The target is a putative transglycosylase from a viral metagenome, possibly a single domain of that protein.

Target sequence: MLLTKRQKIIQAKIKKVAKLFDIDPQWAVAIAMTESSLGEKQLSPTGCRGVFQMSSIAMKDLLQEMEKQDDDLIDIACGVGFLRLLLRRWKTVDEATLRFCNPKDRDFYLKRVQNYMESLNKGE

Starting minibinder: MSEKEKKKAEFEEAVKEIVKFLKKKFGPKIEKRKGLSEEELNELFRKIVLQSLSPKLKEFLEE

This is the structural model for those sequences.
Amino acid sequence: MLLTKRQKIIQAKIKKVAKLFDIDPQWAVAIAMTESSLGEKQLSPTGCRGVFQMSSIAMKDLLQEMEKQDDDLIDIACGVGFLRLLLRRWKTVDEATLRFCNPKDRDFYLKRVQNYMESLNKGE
Amino acid sequence: MSEKEKKKAEFEEAVKEIVKFLKKKFGPKIEKRKGLSEEELNELFRKIVLQSLSPKLKEFLEE
């Protein structure tokens, strides 16, 4: 899989956080690819933002204590931490994946994440 | 403990773990810039994490 320079920077941040949380780095990256194309998609129609789509416009006042360049790492930490919660609760990667956003088309979402995981592994 | 109470405890642990990471990563910088106490820093990051995860909380508790 060919990633932009910016996507590679985001990928590296995700991998570091995932390792600290004892989460498979490739799984975390695949979720972020599915949710935002590793940050290339800025805002969803529902007002979600960020690499894992864990941020919202409503957080703006809280985030003013942070510098703007730190926003992606906050979203990444929340997303990865939530993945760890889901994995501990649901025990399998596939079920945790589906619980991350409860997609309307469960098979389609799961397949996309699995395909990204395969592509990222091959690109190492 | 009921299943719902177990889910809430698991969620709270996840919040604490994320807050710990954010405090370690960003806490010293904000403390210096704003003069926040350890307790105020914890409250700030807890609010951030809860607001980030709260849309997911409903789905998490319901299956």
């Amino acid at each position: 899989m060919l990633l932009t320079k910016r996507q590679k920077i985001i990928q590296a941040k995700i991998k570091k956080v995932a390792k600290l949380f004892d989460i498979d780095p490739q799984w975390a990256v695949a979720i972020a690819m599915t949710e935002s194309s590793l940050g290339e998609k800025q805002l969803s129609p529902t007002g979600c933002r960020g690499v894992f789509q864990m941020s919202s416009i409503a957080m703006k006042d809280l985030l003013q204590e942070m510098e703007k360049q730190d926003d992606d790492l906050i979203d990444i930490a929340c997303g990865v931490g939530f993945l760890r919660l889901l994995l501990r609760r649901w025990k399998t990667v596939d079920e945790a994946t589906l619980r991350f956003c409860n997609p309307k088309d469960r098979d389609f979402y799961l397949k996309r994440v699995q395909n990204y995981m395969e592509s990222l592994n091959k690109g190492e | 403990m009921s299943e719902k109470e177990k889910k809430k405890a698991e969620f709270e642990e996840a919040v604490k773990e994320i807050v710990k990471f954010l405090k370690k990563k960003f806490g010293p910088k904000i403390e210096k810039r704003k003069g926040l106490s350890e307790e105020e820093l914890n409250e700030l990051f807890r609010k951030i994490v809860l607001q980030s995860l709260s849309p997911k909380l409903k789905e998490f508790l319901e299956e």

Every structure and binding outcome described here comes from computation, with no experimental measurement behind it.

Problem: What happens when the starting design takes I18Y/E59L, one mutation in each of its helices?

Solution: Predicted affinity decreases sharply. In the starting design, I18 nestles against target F21, A77, C78 and G81, while E59 hydrogen bonds to target N102. The variant cannot be placed reliably on the target. Tyrosine may be too bulky for the site, and leucine cannot form that hydrogen bond, but their effects cannot be separated. The starting design remains the baseline.

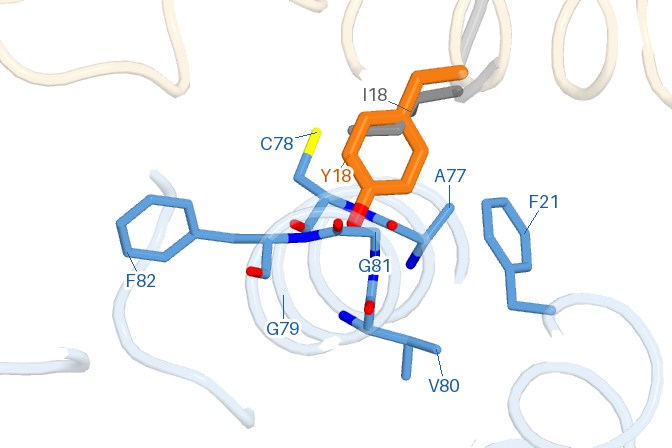
I18Y overlaid on the starting pose near target F21, A77, C78 and G81, with the old side chain in gray, the new one in orange and the target's residues in blue. Only one of the repeated predictions is pictured each time, with dashes for its possible hydrogen bonds; the description keeps to bonds found in a majority of the models.

Problem: How does K34G, in the binder's first helix, affect binding?

Solution: It is predicted to be strongly deleterious. K34 rests against target E65, whereas glycine makes no lasting contact. The salt bridge from binder R33 to target E67 also disappears, as does the packing of binder I48 on target L62. Removing the side chain may loosen this whole region, especially since glycine makes a helix more flexible. The mutation is dropped.

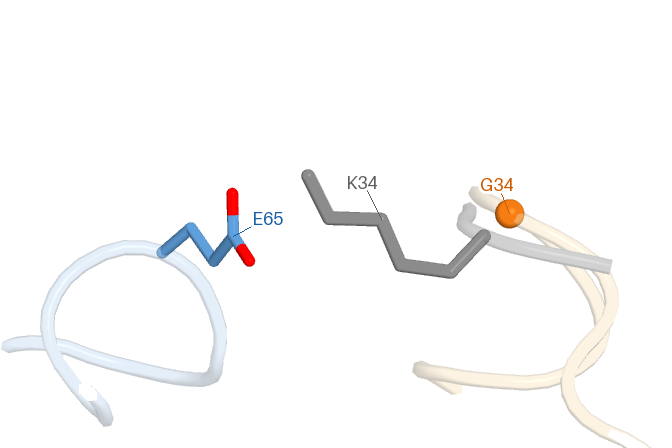
K34G beside target E65.

Problem: What does F11Y, which adds a hydroxyl to a ring in the first helix, do?

Solution: It is predicted to impair binding severely, and the baseline stays. F11 only grazes target L85, yet with tyrosine no dependable pose emerges. So slight a contact does not explain the result, though the hydroxyl might be hard to accommodate in nonpolar surroundings.

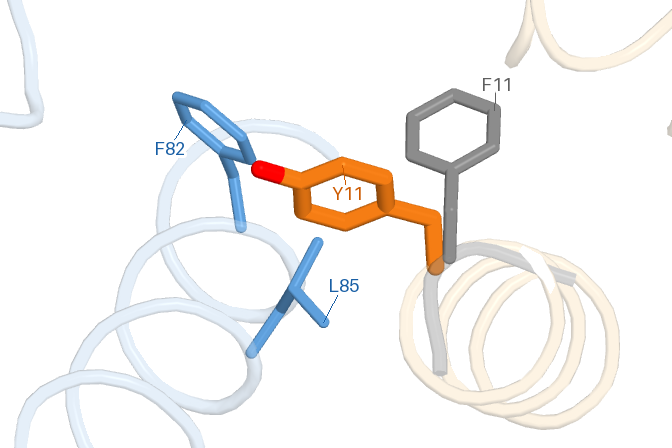
F11Y overlaid on the starting pose near target F82 and L85.

Problem: How does the design respond to F60L in the second helix?

Solution: Predicted affinity decreases steeply. F60 lies against L85, L86 and R89 on a target helix, and the leucine variant has no well-defined binding position. Leucine is also hydrophobic, so the size and flat face of the ring probably matter here. F60 is retained.

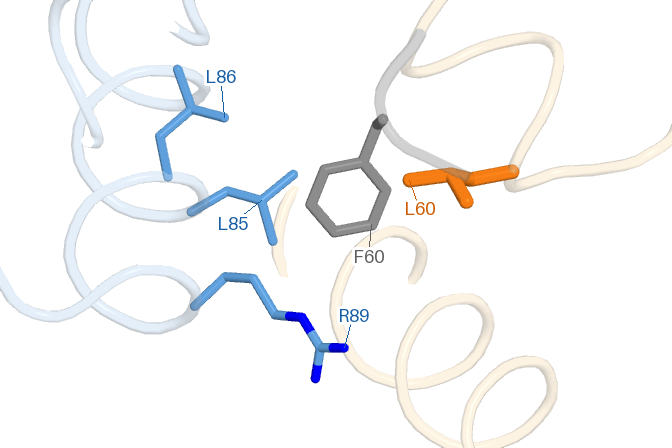
F60L overlaid on the starting pose near target L85, L86 and R89.

Problem: What comes of combining I18A in the first helix with S52L in the second?

Solution: I18A/S52L is predicted to be highly deleterious and is discarded. In the baseline, I18 covers the patch around target A77 and C78, while S52 touches C78 and hydrogen bonds to the backbone of target M54. The variant's placement is too uncertain to give new contacts. Alanine could leave a gap, and leucine could crowd the site while giving up the hydrogen bond. Either or both may be responsible.

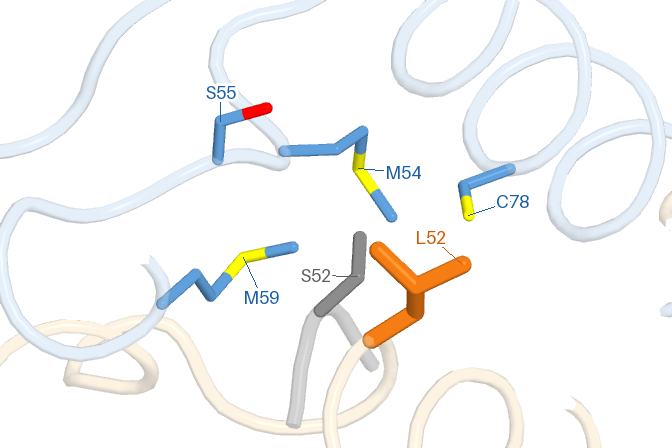
S52L overlaid on the starting pose near target M54, S55, M59 and C78.

Problem: What is the effect of shortening an acidic side chain in the first helix with E17D?

Solution: The mutation is predicted to be neutral. E17 forms salt bridges with target R84 and R88, and the shorter aspartate reaches only R84. The link to R88 therefore seems dispensable. With no gain, the baseline keeps E17.

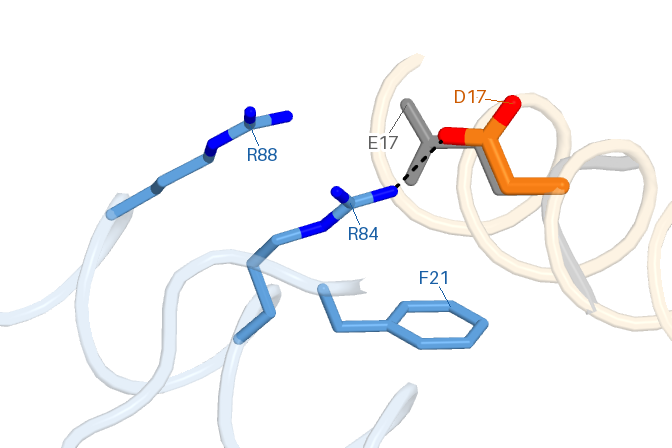
E17D with target F21, R84 and R88.

Problem: What about removing the charge at that position with E17Q?

Solution: Predicted affinity is again essentially unchanged. Glutamine gives up the salt bridges, but hydrogen bonds to target R84 and lies against both R84 and target F21. All the residues tried here keep a polar link to R84, which may be all this position needs. E17Q is not adopted.

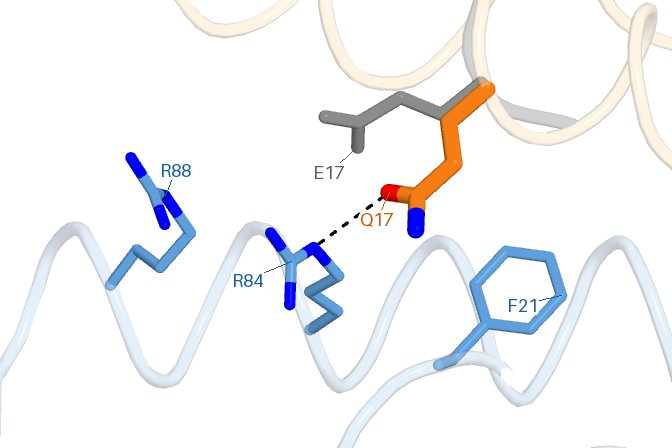
E17Q with target F21, R84 and R88.

Problem: How does the charge reversal K25E, in the first helix, fare?

Solution: It is predicted to be neutral, so K25 stays. Lysine and glutamate both lean on target L73, presumably through the carbon portion of the side chain, which would make the charge at the tip unimportant. Elsewhere, binder F21 picks up target V17 and binder E10 loses its salt bridge to target R89.

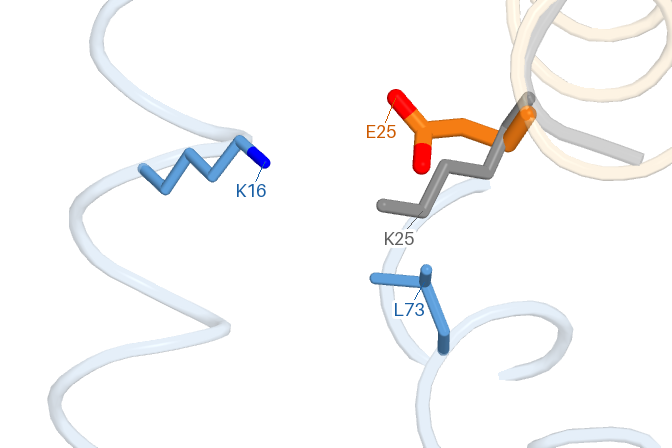
K25E near target K16 and L73.

Problem: What follows from F26M/I30V, which alters hydrophobic residues a turn apart in the first helix?

Solution: Predicted affinity increases. F26 contacts target M66, D70, L73 and I74, and M26 keeps all of these except M66. V30 touches M66, as I30 does. Nearby, binder F21 gains target V17, binder L22 gains target A77, and binder K29 forms a salt bridge with target D70. A flexible methionine and a smaller valine may let the helix settle more snugly, although neither can be credited alone. F26M/I30V becomes the baseline.

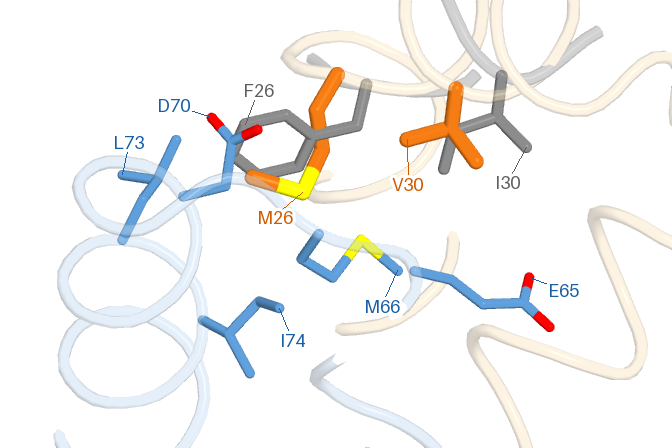
F26M/I30V with target M66, D70, L73 and I74.

Problem: What does E3Q/K34S, at opposite ends of the first helix, do to the new baseline?

Solution: The pair is predicted to impair binding greatly and is set aside. E3 forms a salt bridge with target R89 and K34 rests on target E65, but neither replacement holds a contact. Binder M26 also leaves target D70, and binder K29 loses its salt bridges to target E67 and D70. The result echoes K34G and suggests that position 34 needs a long side chain, though E3Q may contribute.

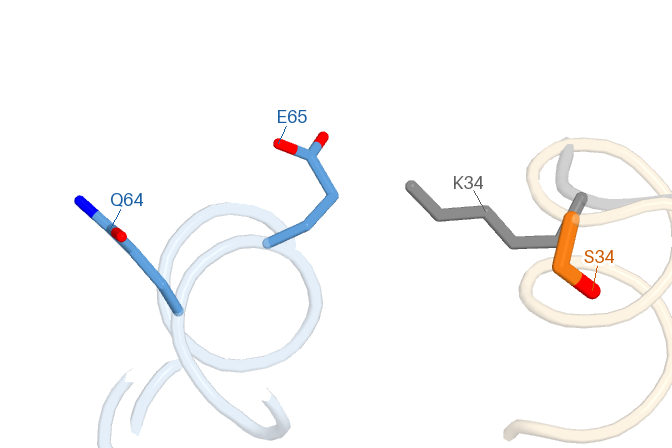
K34S near target Q64 and E65.

Problem: What happens with R33N/E59D, which shortens a polar side chain in each helix?

Solution: Predicted affinity holds about level. R33 forms a salt bridge with target E67 and E59 hydrogen bonds to target N102, while N33 and D59 merely brush those partners. Binder K29 loses its bridge to target D70, and binder M26 gains target M66. These polar links to target loops may be worth little, or the new packing may offset their loss. The baseline is unchanged.

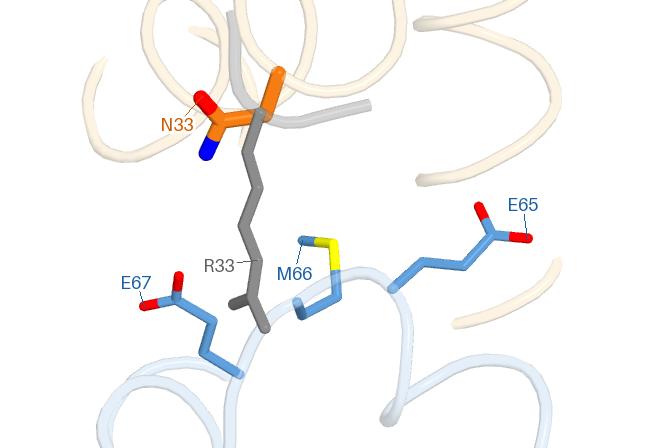
R33N near target E65, M66 and E67.

Problem: How does M26R/S52M, with one mutation in each helix, affect the design?

Solution: It is predicted to be severely deleterious, and no trustworthy pose is found. In the baseline, M26 sits against target D70, L73 and I74, and S52 against target M54 and C78. Arginine brings charge to a largely hydrophobic patch, and methionine needs much more room than serine. Both are plausible causes, and neither mutation is kept.

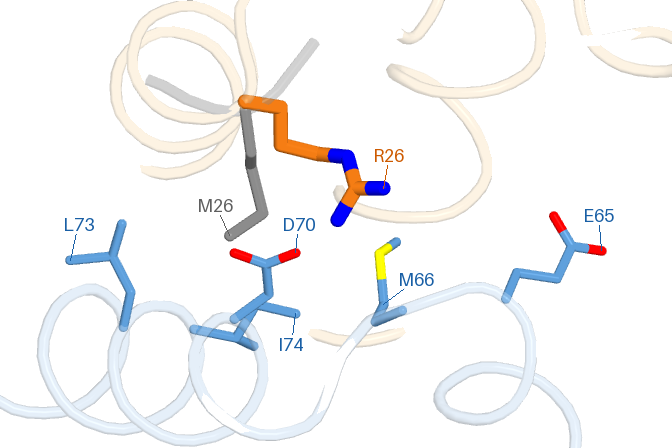
M26R overlaid on the baseline pose near target M66, D70, L73 and I74.

Problem: What is the result of I48R, which puts a charged residue in place of a hydrophobic one in the second helix?

Solution: It is predicted to improve binding. I48 contacts target M59, L62 and I74, whereas R48 keeps I74 and hydrogen bonds to target S55. Arginine seems to suit this spot by pairing a long carbon chain with a polar tip. Contacts with the target loop also shift: binder R33 now hydrogen bonds to the backbone of L63 and Q64, and binder K34 rests on L63, while binder K29 loses its bridge to E67. I48R joins F26M/I30V in the baseline.

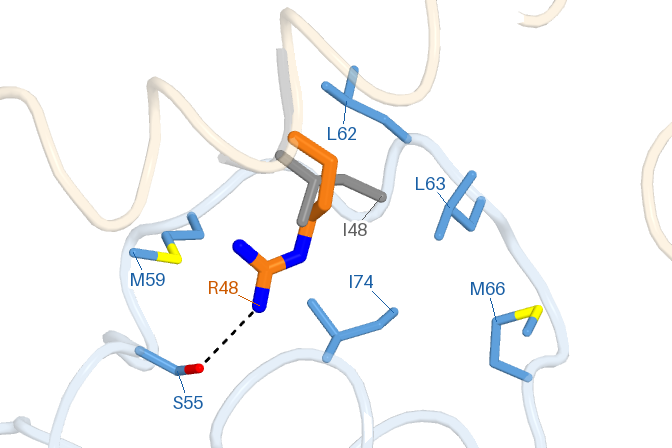
I48R with target S55, M59, L62 and I74.

Problem: How does S52K, in the second helix, fare on this baseline?

Solution: Predicted affinity decreases greatly, so S52 stays. Serine touches target M54 and C78 and hydrogen bonds to the M54 backbone. Lysine loses that bond, although it keeps the packing, extends it to target I74 and D75, and forms salt bridges with target D71 and D75. Meanwhile, binder V30 parts from target M66, and binder R33 loses its backbone hydrogen bonds. The added contacts apparently cannot make up for disturbing the fit around the serine.

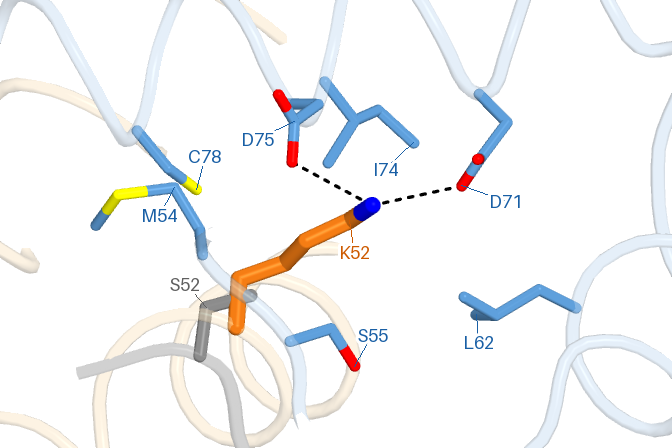
S52K with target M54, D71, I74, D75 and C78.

Problem: What does S52V do at the same position?

Solution: It too is predicted to impair binding strongly, and it is not kept. Valine still touches target M54 and C78, but has no hydroxyl to bond to the backbone. Binder L22 gains target L73 and binder R48 gains target L63, yet binder R33 and K34 lose their hold on the loop at L63 and Q64. Every replacement tried at position 52 is larger than serine and lacks its hydroxyl, so size, hydrogen bonding or both may matter.

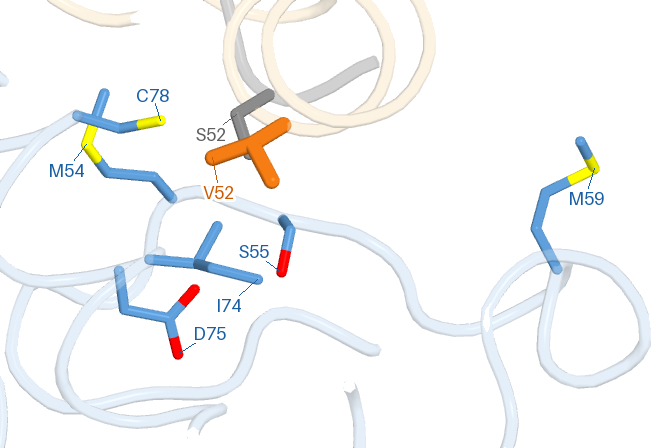
S52V with target M54, S55 and C78.

Problem: What is the effect of K7Q, which removes a positive charge early in the first helix?

Solution: Predicted affinity decreases, though less than with S52V. K7 lies against target R89 despite their like charges, and glutamine keeps that contact without the repulsion. The local contacts therefore do not explain the result. Far away, binder R33 and K34 again lose their contacts with target L63 and Q64, which may reflect a shift in the pose. K7 is retained.

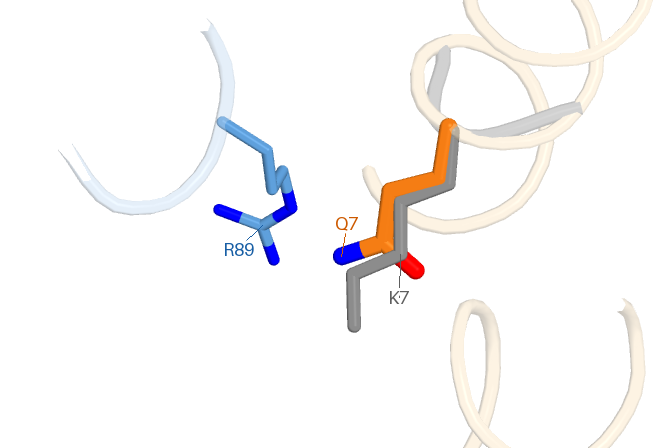
K7Q beside target R89.

The best design overall carries F26M/I30V/I48R. It has a confidently modelled interface and is predicted to bind far better than the starting design.

Final sequence: MSEKEKKKAEFEEAVKEIVKFLKKKMGPKVEKRKGLSEEELNELFRKRVLQSLSPKLKEFLEE

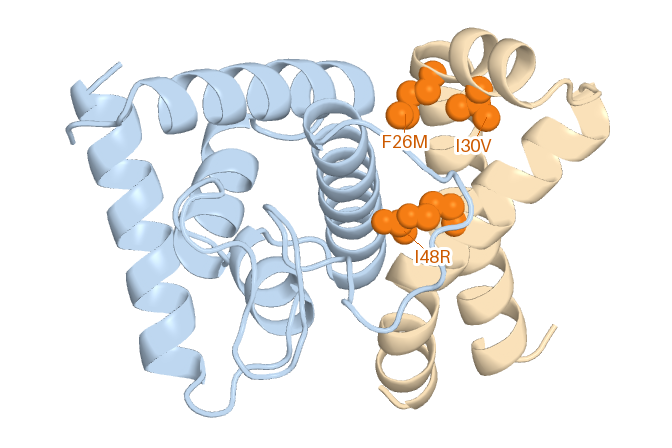
The whole final complex, with the target in pale blue, the binder in pale orange and the side chains that differ from the start as orange spheres.

Against this target, the predictions favor a closely fitted hydrophobic core. Binder I18, F21 and L22 cover the surface around target F21, I74, A77 and C78, while M26 and V30, favored as a pair, extend that cover to the region of target M66 and D70. Near target L85, the predictions favor phenylalanine at both binder positions 11 and 60.

Beside this core, they favor a small serine at binder position 52, able to bond to the target M54 backbone, and an arginine at 48, able to touch target I74 while reaching S55. Lysine is preferred at binder position 34, against the target loop, and at 7, for less obvious reasons. Binder positions 17 and 25 tolerate the polar substitutions tried, as do 33 and 59 when shortened together.

The changes to avoid are a larger residue at 52, glycine at 34, tyrosine at 11, leucine at 60 and glutamine at 7. Resizing I18, putting arginine at 26 and pairing E3Q with K34S are also suspect, although each appears only in a combined variant. Extra salt bridges alone do not guarantee higher predicted affinity.